Student: The target is a bacterial cyclic-phosphate processing Receiver domain-containing protein.

Target sequence: MKVYLDDERPTPKGWHRVYWPEEAIALLQQGTVTEISLDHDLGDDAHGTGYDVVLWIEEAVATQDFQPPVIRVHSANSSARQKMESGISNIKRLSTLG

Starting antibody Fv, each chain numbered sequentially: VH: EVQLQESGPSLVKPSQTLSLTCSVTGDFGPFGIVSWIRKFPGNKLEYMGYIRFIGLTVYHPSLKSRISITRDTSKNQHYLQLSSVTTEDTATYYCANDTLSYWGEGTLVTVSA VL: DIVLTQSPATLSVTPGDSVSLSCRASQSIIDGLHWYQQKSHESPRLLIKYASTLRSGIPSRFSGSGSGTDFTLSINSVETEDFGMYFCQQDLQDPYTFGGGTKLEIK

Folding the sequences together gives this model.
């Protein structure tokens, strides 16, 4: 399953849309996600951001041997993108140290 | 939407452990990431740390030897412990969400002999 | 640690004046700079996120600008409820840090 986390943009063909980090993570925990594409700003910071998904995956790989999907960032502020891409790089490193 | 409320003793003696609770209610995301921040009497703000979604902690380097952040996800409560306090730990302590967009009311903790 | 230096420390103005508050970072933080207001006996209130994005519900007289190391919070036509402390905060790099604050007070 390819998951698209975004609150506004049209869903690309063949992707499953979710609106909030909790929804994305529930799908990730089922082990069916092969690719995920993240927007950072989801419209309500109290309900989380796309960075929360990266943080969850990183911790799950490090502490629970979680098998990460391919992770992309399709929209983010410049500093948020740098943080998310740094986290994605960490996830790749941690999953190969296993 | 999200509401955070700090609670705990307002007075702690030097060398003791400061212990605070943050209770989270309202439109609370599934992760419950809570940051701890303190404001010293001179208006200096210090980000103290947080606990990540599964349980890893992130602490300010200057506090690493004395700080413990934990949580109980079944109660939506987060806990701060700061050991070996001195009068320099006198501050207003806040909890906030991970993006620092929602803050608790803050609680003044005075460290005094 | 990334040091955020706010200036001036105190700014005395009359309601209706327009003001600018400065925040300078010790190294580039791109747009990872956020602005907060704190009035007496209140918690900090997020005004501007990512240098220039106004938080929903914040009056449009507040605006932010800058990137890299130099950032500005502007208030057009200060109102009496705007007096208080203003802090900048960076979240690009751990540990997150705050500026020392600017006190906006009535002249």
């Amino acid at each position: 399953m390819k998951v698209y986390l975004d609150d506004e943009r049209p869903t690309p063909k063949g992707w499953h849309r979710v609106y909030w980090p909790e929804e994305a993570i529930a799908l990730l925990q089922q082990g069916t996600v092969t690719e995920i594409s993240l927007d950072h700003d989801l419209g309500d910071d109290a309900h989380g951001t796309g960075y929360d998904v990266v943080l969850w995956i990183e911790e799950a790989v490090a502490t629970q041997d979680f098998q990460p999907p391919v992770i992309r960032v399709h929209s983010a502020n410049s500093s948020a993108r740098q943080k998310m891409e740094s986290g994605i790089s960490n996830i790749k490193r941690l999953s190969t140290l296993g | 939407e999200v509401q955070l409320q700090e609670s705990g003793p307002s007075l702690v003696k030097p060398s003791q452990t400061l212990s605070l609770t943050c209770s989270v209610t309202g439109d609370f995301g599934p992760f419950g990431i809570v940051s701890w921040i303190r404001k010293f009497p001179g208006n200096k703000l210090e980000y103290m740390g947080y606990i990540r979604f599964i349980g890893l902690t992130v602490y300010h380097p200057s506090l690493k030897s004395r700080i413990s952040i934990t949580r109980d996800t079944s109660k939506n409560q987060h806990y701060l412990q700061l050991s070996s306090v001195t009068t320099e730990d006198t501050a207003t302590y806040y909890c906030a969400n991970d993006t620092l967009s929602y803050w608790g009311e803050g609680t003044l903790v005075t460290v005094s002999a | 640690d990334i040091v955020l230096t706010q200036s001036p420390a105190t700014l005395s103005v009359t309601p209706g004046d327009s003001v600018s508050l400065s925040c300078r970072a010790s190294q580039s933080i791109i747009d990872g700079l956020h602005w907060y207001q704190q009035k007496s006996h209140e918690s900090p209130r997020l005004l501007i996120k990512y240098a220039s994005t106004l938080r929903s519900g914040i009056p449009s007289r507040f605006s932010g600008s800058g990137s890299g190391t130099d950032f500005t919070l502007s208030i057009n036509s200060v109102e009496t409820e705007d007096f208080g402390m203003y802090f900048c905060q960076q979240d690009l790099q751990d540990p997150y840090t705050f500026g020392g604050g600017t006190k906006l007070e009535i002249k």

Tutor: All structures and binding outcomes here are computed predictions, not measurements.

Student: The first round is heavy L56N. In CDR-H2, Leu56 rests against target Glu59 and Thr63, and its backbone hydrogen-bonds to Glu59. Gain, loss, or no real change in binding?

Tutor: A large predicted loss. The variant has no reliable modelled pose, so I can only infer that asparagine replaces leucine's packing poorly.

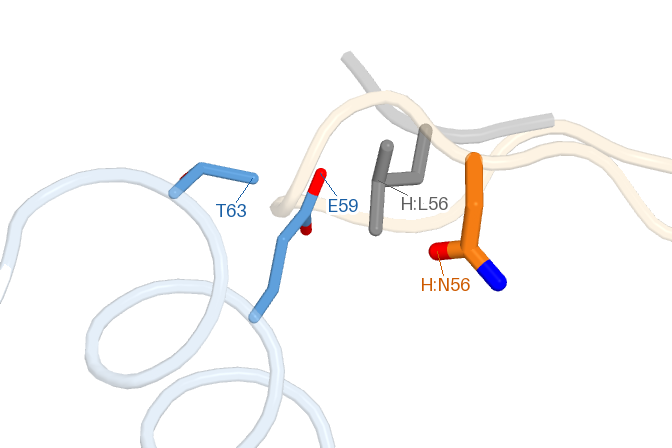
Heavy L56N overlaid on the parent's pose, with the old side chain gray, the new orange, and target Glu59 and Thr63 blue. Dashes in these pictures mark polar contacts in a single prediction; the description keeps to bonds found in a majority of the models.

Student: Heavy Asp98, in CDR-H3, sits near the like-charged target Asp52. How does D98N stack up against the parent, our best design so far?

Tutor: Roughly level in the predictions. Asn98 hydrogen-bonds to Asp52, but neutralizing the charge apparently brings little, and the parent stays.

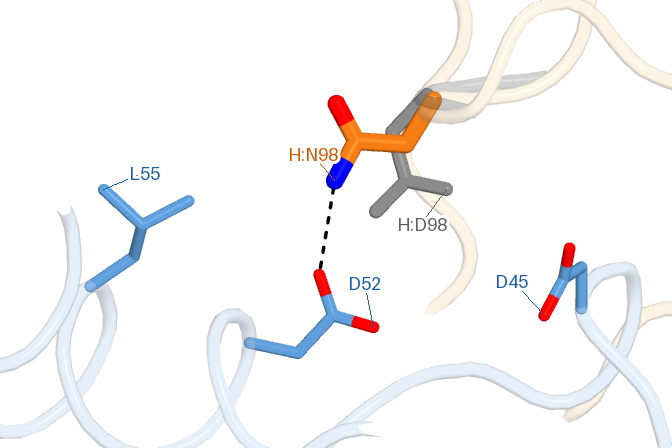
Heavy D98N with target Asp45, Asp52 and Leu55.

Student: Heavy Phe31 in CDR-H1 touches target Glu22 and Ile25; light Leu92 in CDR-L3 touches target Ser79 and Lys83. Does heavy F31Y/light L92W weaken or strengthen the grip?

Tutor: It weakens the predicted grip sharply. No dependable pose emerges. Added bulk may be responsible, but neither edit can be singled out.

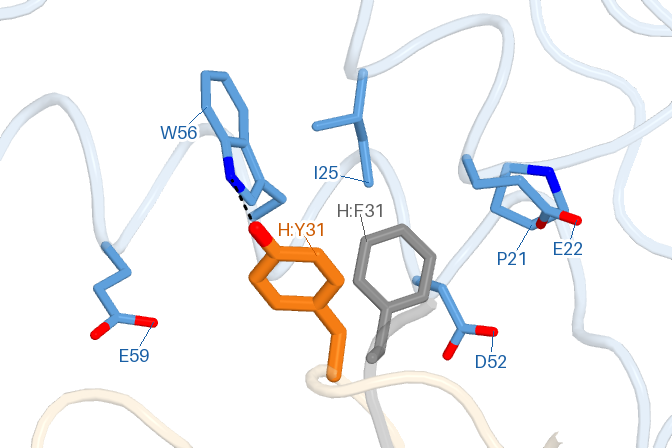
Heavy F31Y with target Glu22, Ile25 and Trp56.

Student: Light Tyr50, in CDR-L2, lies against target His40 and Asn77. Would Y50L be a stronger or weaker candidate?

Tutor: Much weaker, as modelled. Leucine keeps Asn77 but loses His40, suggesting that the ring's reach matters.

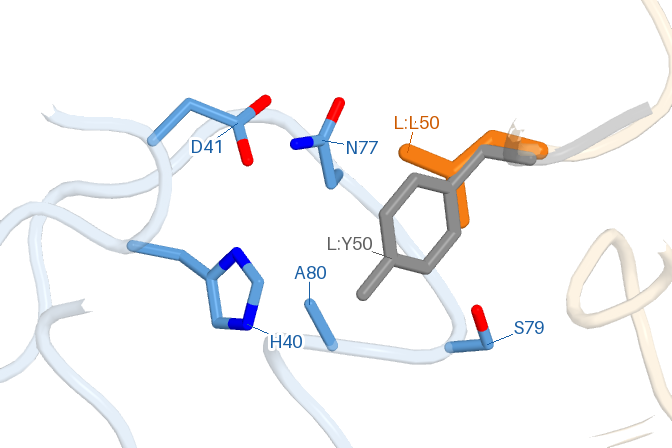
Light Y50L with target His40 and Asn77.

Student: Light Ile30, in CDR-L1, contacts target Ser78, Ser79 and Gln82. Good or bad for binding: I30L?

Tutor: Good, by prediction, and this becomes the parent. Leucine keeps those contacts, while neighboring light Asp31 gains packing against target Asn77 and hydrogen bonds to Ser78. The different branching probably lets the loop settle better.

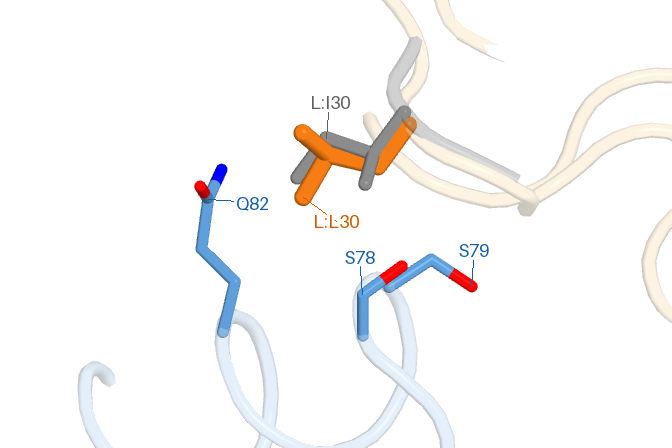
Light I30L with target Ser78, Ser79 and Gln82.

Student: Say we put light L30G/D31Y into the binder, replacing that leucine and the aspartate bonded to target Asn77, Ser78 and Ser79. Gain or loss?

Tutor: A large computed loss. Both new residues only graze target Gln82, and light Gly32 loses its backbone bond to Ser79. The loop seems to lose its anchorage, though each edit's share is unclear.

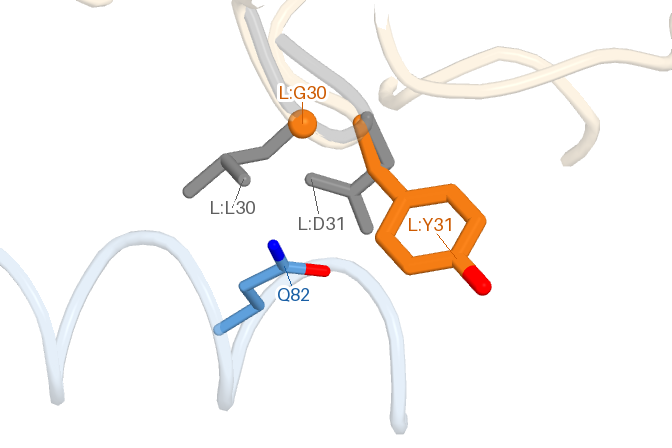
Light L30G/D31Y near target Gln82, with the parent overlaid on the new pose.

Student: Heavy Ile54, in CDR-H2, nestles against target Trp56, Glu59, Ala60 and Gln64. How does I54F compare with the parent?

Tutor: Ahead in predicted binding, so it is carried forward. Phenylalanine touches the same residues and keeps the backbone bond to Glu59; its larger ring plausibly fills this helical surface better.

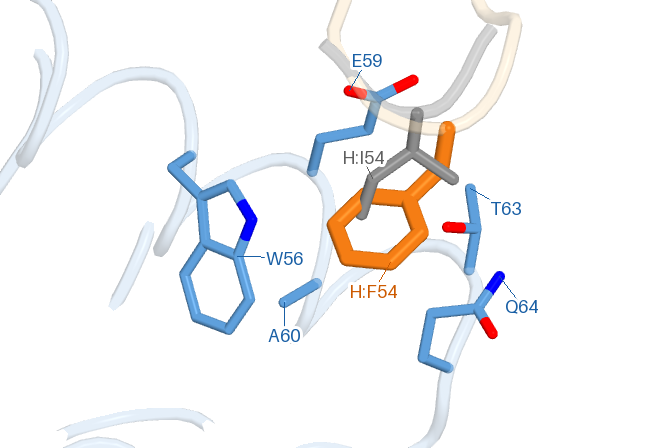
Heavy I54F with target Trp56, Glu59, Ala60 and Gln64.

Student: Next door, heavy Phe53 covers target Asp52, Leu55 and Trp56. Does F53L loosen or tighten the hold?

Tutor: It loosens the predicted hold. The backbone bond to target Glu59 survives, but that packing disappears, probably because leucine cannot span the same surface.

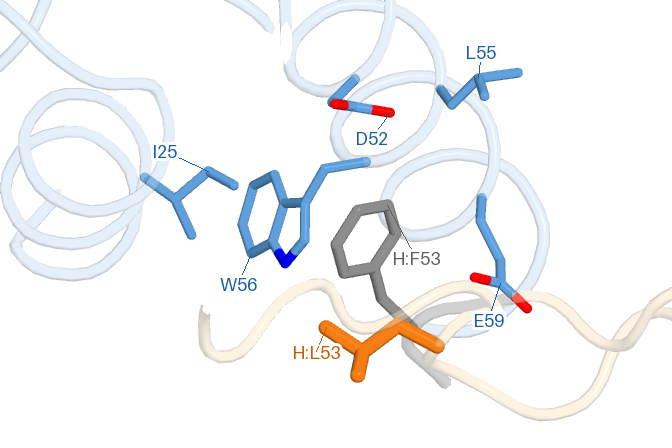
Heavy F53L with target Asp52, Leu55, Trp56 and Glu59.

Student: Light Asp31 hydrogen-bonds to target Asn77, Ser78 and Ser79. Would D31H make a stronger or weaker candidate?

Tutor: Weaker, the predictions suggest. Histidine bonds only to Ser78, and light Leu30 loses contact with that serine. A compact carboxylate seems better suited to this cluster of hydrogen-bond donors.

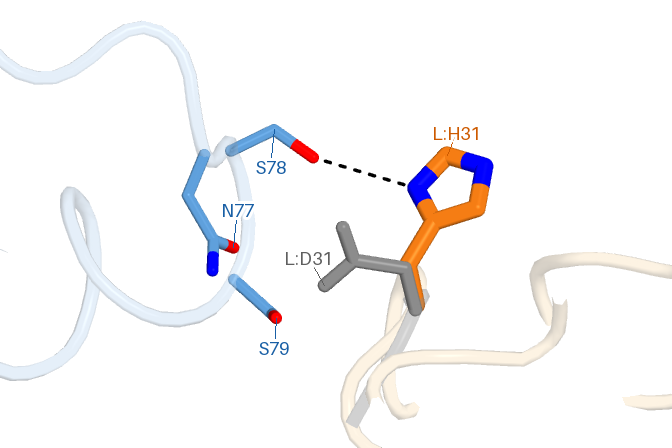
Light D31H with target Asn77, Ser78 and Ser79.

Student: Heavy Phe53 has its patch around target Leu55, while light Ile29 in CDR-L1 just brushes target Ser79. Good or bad: heavy F53N/light I29Y?

Tutor: Very bad for predicted binding. Asn53 keeps target Trp56 and Glu59 but loses Asp52 and Leu55. Tyr29 finds no lasting contact, and light Asp31 loses its bond to target Asn77. Either edit could contribute.

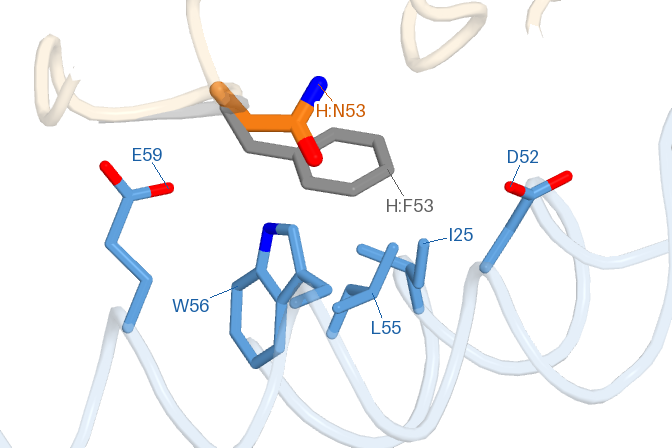
Heavy F53N with target Asp52, Leu55, Trp56 and Glu59.

Student: Heavy Leu56 meets target Glu59 and Thr63, and light Gly32's backbone bonds to target Ser79. Gain, loss, or no change from heavy L56R/light G32N?

Tutor: A large predicted loss, with no trustworthy pose to explain it. Either larger side chain might crowd the interface, but that is conjecture.

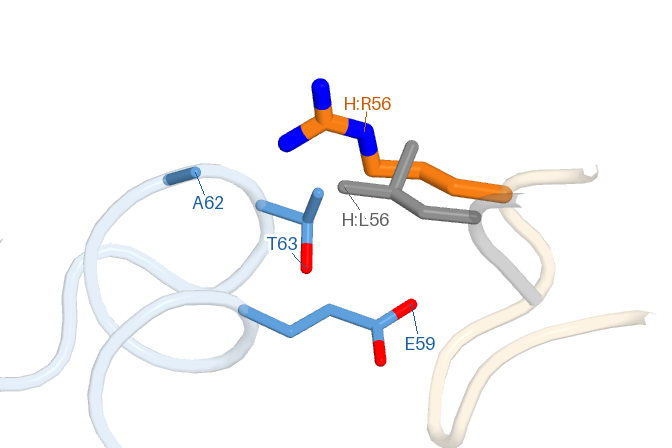
Heavy L56R with target Glu59, Ala62 and Thr63.

Student: Heavy D27Y/L56T changes that same leucine along with CDR-H1's Asp27, which scarcely reaches target His47. How does it stack up?

Tutor: About level computationally, so the parent stays. Tyr27 touches His47 and hydrogen-bonds to target Glu22, but heavy Phe31 loses its packing. Thr56 gives up target Thr63, yet still rests on Glu59 and adds a hydrogen bond there. Gains and losses may cancel.

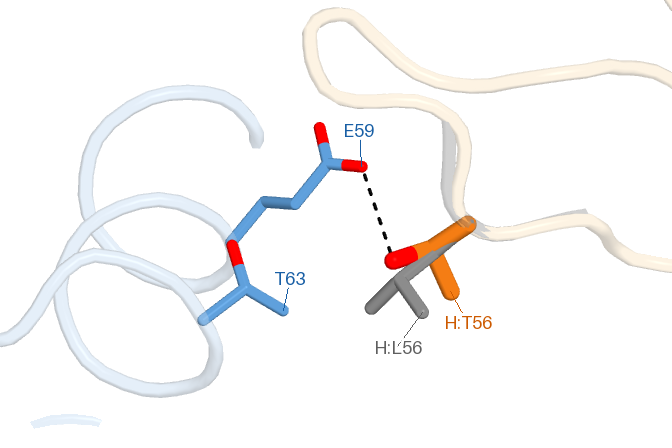
Heavy L56T with target Glu59 and Thr63.

Student: Heavy Tyr102 in CDR-H3 leans on target Ala46, and light Leu92 now on target Ser79 and Gln82. Does heavy Y102T/light L92Y weaken or strengthen the grip?

Tutor: Neither; the modelled grip is essentially unchanged, and the edits are dropped. Tyr92 keeps leucine's contacts, while Thr102 nearly leaves Ala46. A new bond from heavy Thr99 to target Asp45's backbone may compensate.

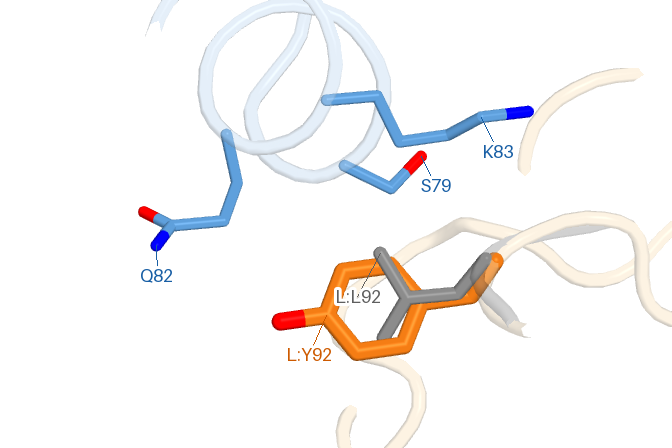
Light L92Y with target Ser79, Gln82 and Lys83.

Student: Heavy Arg52 in CDR-H2 forms a salt bridge with target Glu58 and touches Glu59; heavy Asp98 still faces target Asp52. Would R52L/D98R be stronger or weaker?

Tutor: Stronger, by prediction, and both edits join the parent. Leu52 gives up the bridge but still touches Glu59. Arg98 forms a salt bridge with target Asp52 and hydrogen-bonds to target Thr49, despite the target's positive Lys83 nearby. Turning repulsion into attraction plausibly helps, but neither edit is isolated.

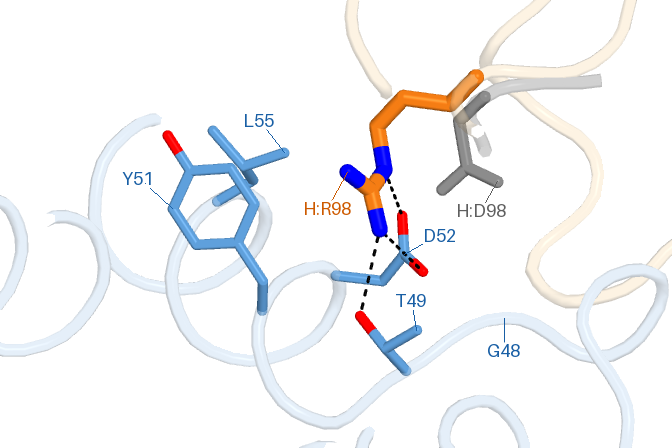
Heavy D98R with target Thr49, Tyr51 and Asp52.

Student: Heavy Tyr102 sits on target Ala46. Good or bad for binding: Y102Q?

Tutor: Neither, as computed, so tyrosine stays. Glutamine also contacts Ala46, suggesting that no ring is needed here.

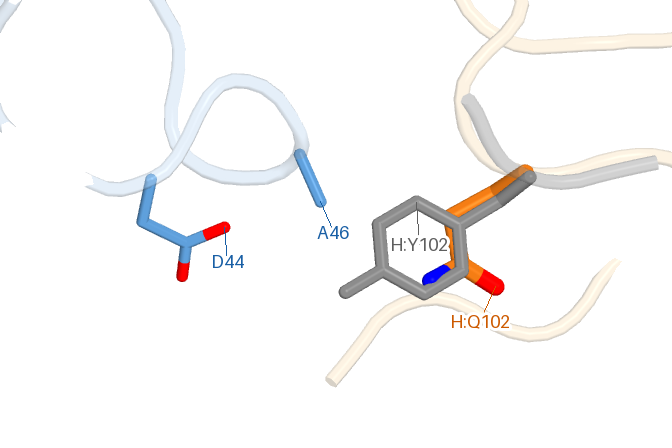
Heavy Y102Q with target Asp44 and Ala46.

Student: Light Tyr96, in CDR-L3, hydrogen-bonds to target Lys83. Say we make Y96F: gain, loss, or no real change?

Tutor: No real predicted change, and the parent stands. Removing the hydroxyl removes the bond, which apparently contributes little.

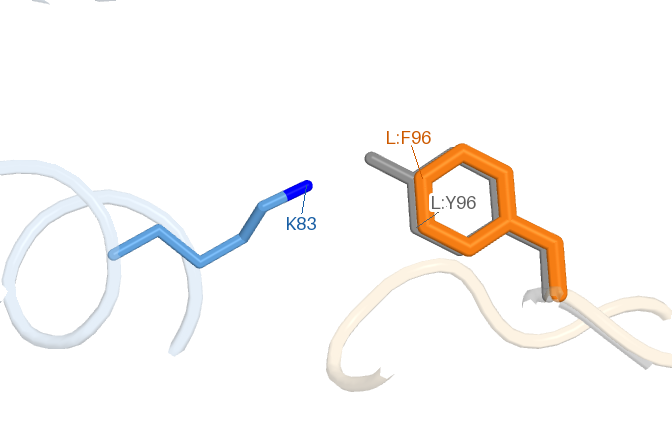
Light Y96F with target Lys83.

Student: Heavy Phe53 lies over target Leu55 and Trp56, and light Asp31 bonds to target Asn77 through Ser79. How does heavy F53Q/light D31L compare with the parent?

Tutor: Far behind in the predictions. Gln53 keeps Trp56 but loses Leu55, and Leu31's side chain cannot hydrogen-bond. Both probably hurt, given the earlier single edits at these positions.

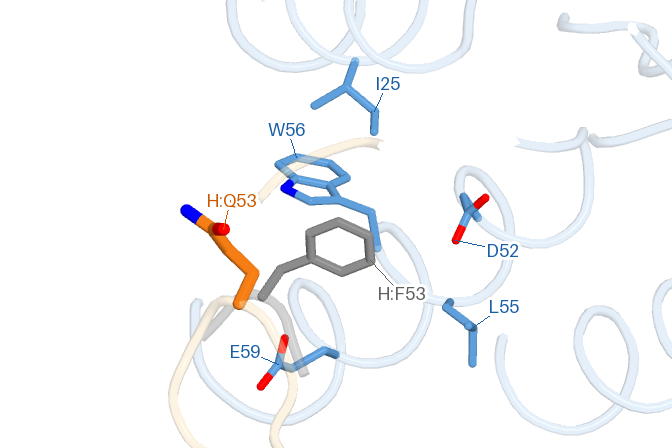
Heavy F53Q with target Leu55, Trp56 and Glu59.

Student: Heavy Pro30, in CDR-H1, has no consistent target contact. Does P30A weaken or strengthen the grip?

Tutor: Neither is expected, so proline stays. Alanine also makes no lasting contact, and a new bond from heavy Asn97 to target Asp45's backbone brings no evident benefit.

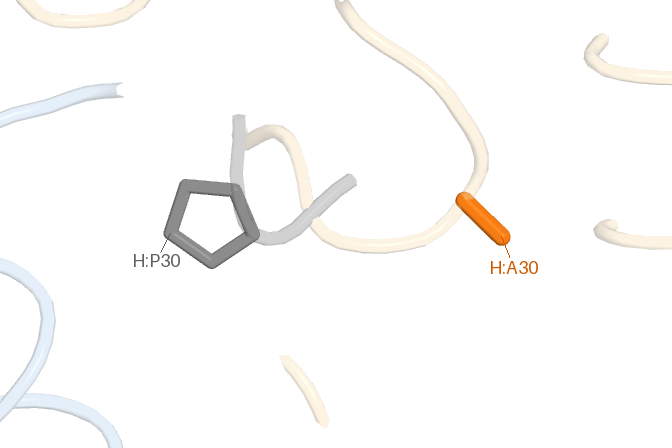
Heavy P30A with the parent overlaid on the new pose and no target residue close enough to draw.

Student: Which design comes out best across the rounds?

Tutor: The one carrying light I30L and heavy R52L/I54F/D98R. Its predicted binding is far better than the starting design's, and its interface is modelled with confidence.

Its sequence: VH: EVQLQESGPSLVKPSQTLSLTCSVTGDFGPFGIVSWIRKFPGNKLEYMGYILFFGLTVYHPSLKSRISITRDTSKNQHYLQLSSVTTEDTATYYCANRTLSYWGEGTLVTVSA VL: DIVLTQSPATLSVTPGDSVSLSCRASQSILDGLHWYQQKSHESPRLLIKYASTLRSGIPSRFSGSGSGTDFTLSINSVETEDFGMYFCQQDLQDPYTFGGGTKLEIK

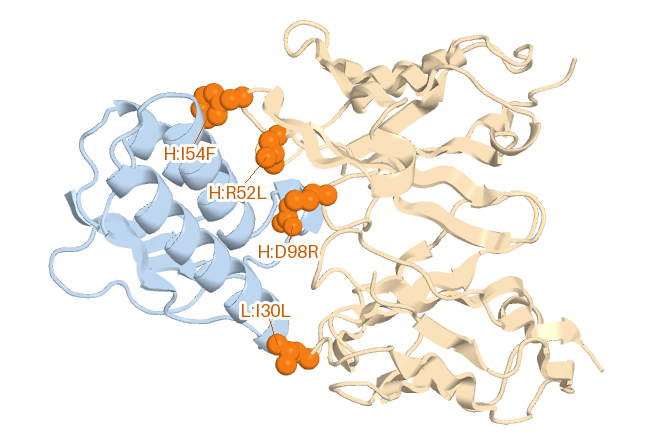
The final complex, with the target pale blue, the binder pale orange, and side chains that differ from the start as orange spheres.

Student: What does this target want from a binder?

Tutor: The predictions favor aromatic rings at heavy 53 and 54, against the target helix around Trp56, with CDR-H2 backbone bonds to target Glu59. Around target Asn77 to Ser79, they favor light Leu30 for packing, light Asp31 for hydrogen bonds, and light Tyr50 reaching across to target His40. They also favor positive heavy Arg98 opposite target Asp52, at least alongside heavy Leu52.

Heavy 30 and 102 and light 96 tolerate the substitutions tried. Avoid losing the rings at heavy 53 or light 50, replacing light Asp31, or putting asparagine at heavy 56. There, leucine is the safer choice in the predictions, though threonine holds level when paired with heavy D27Y.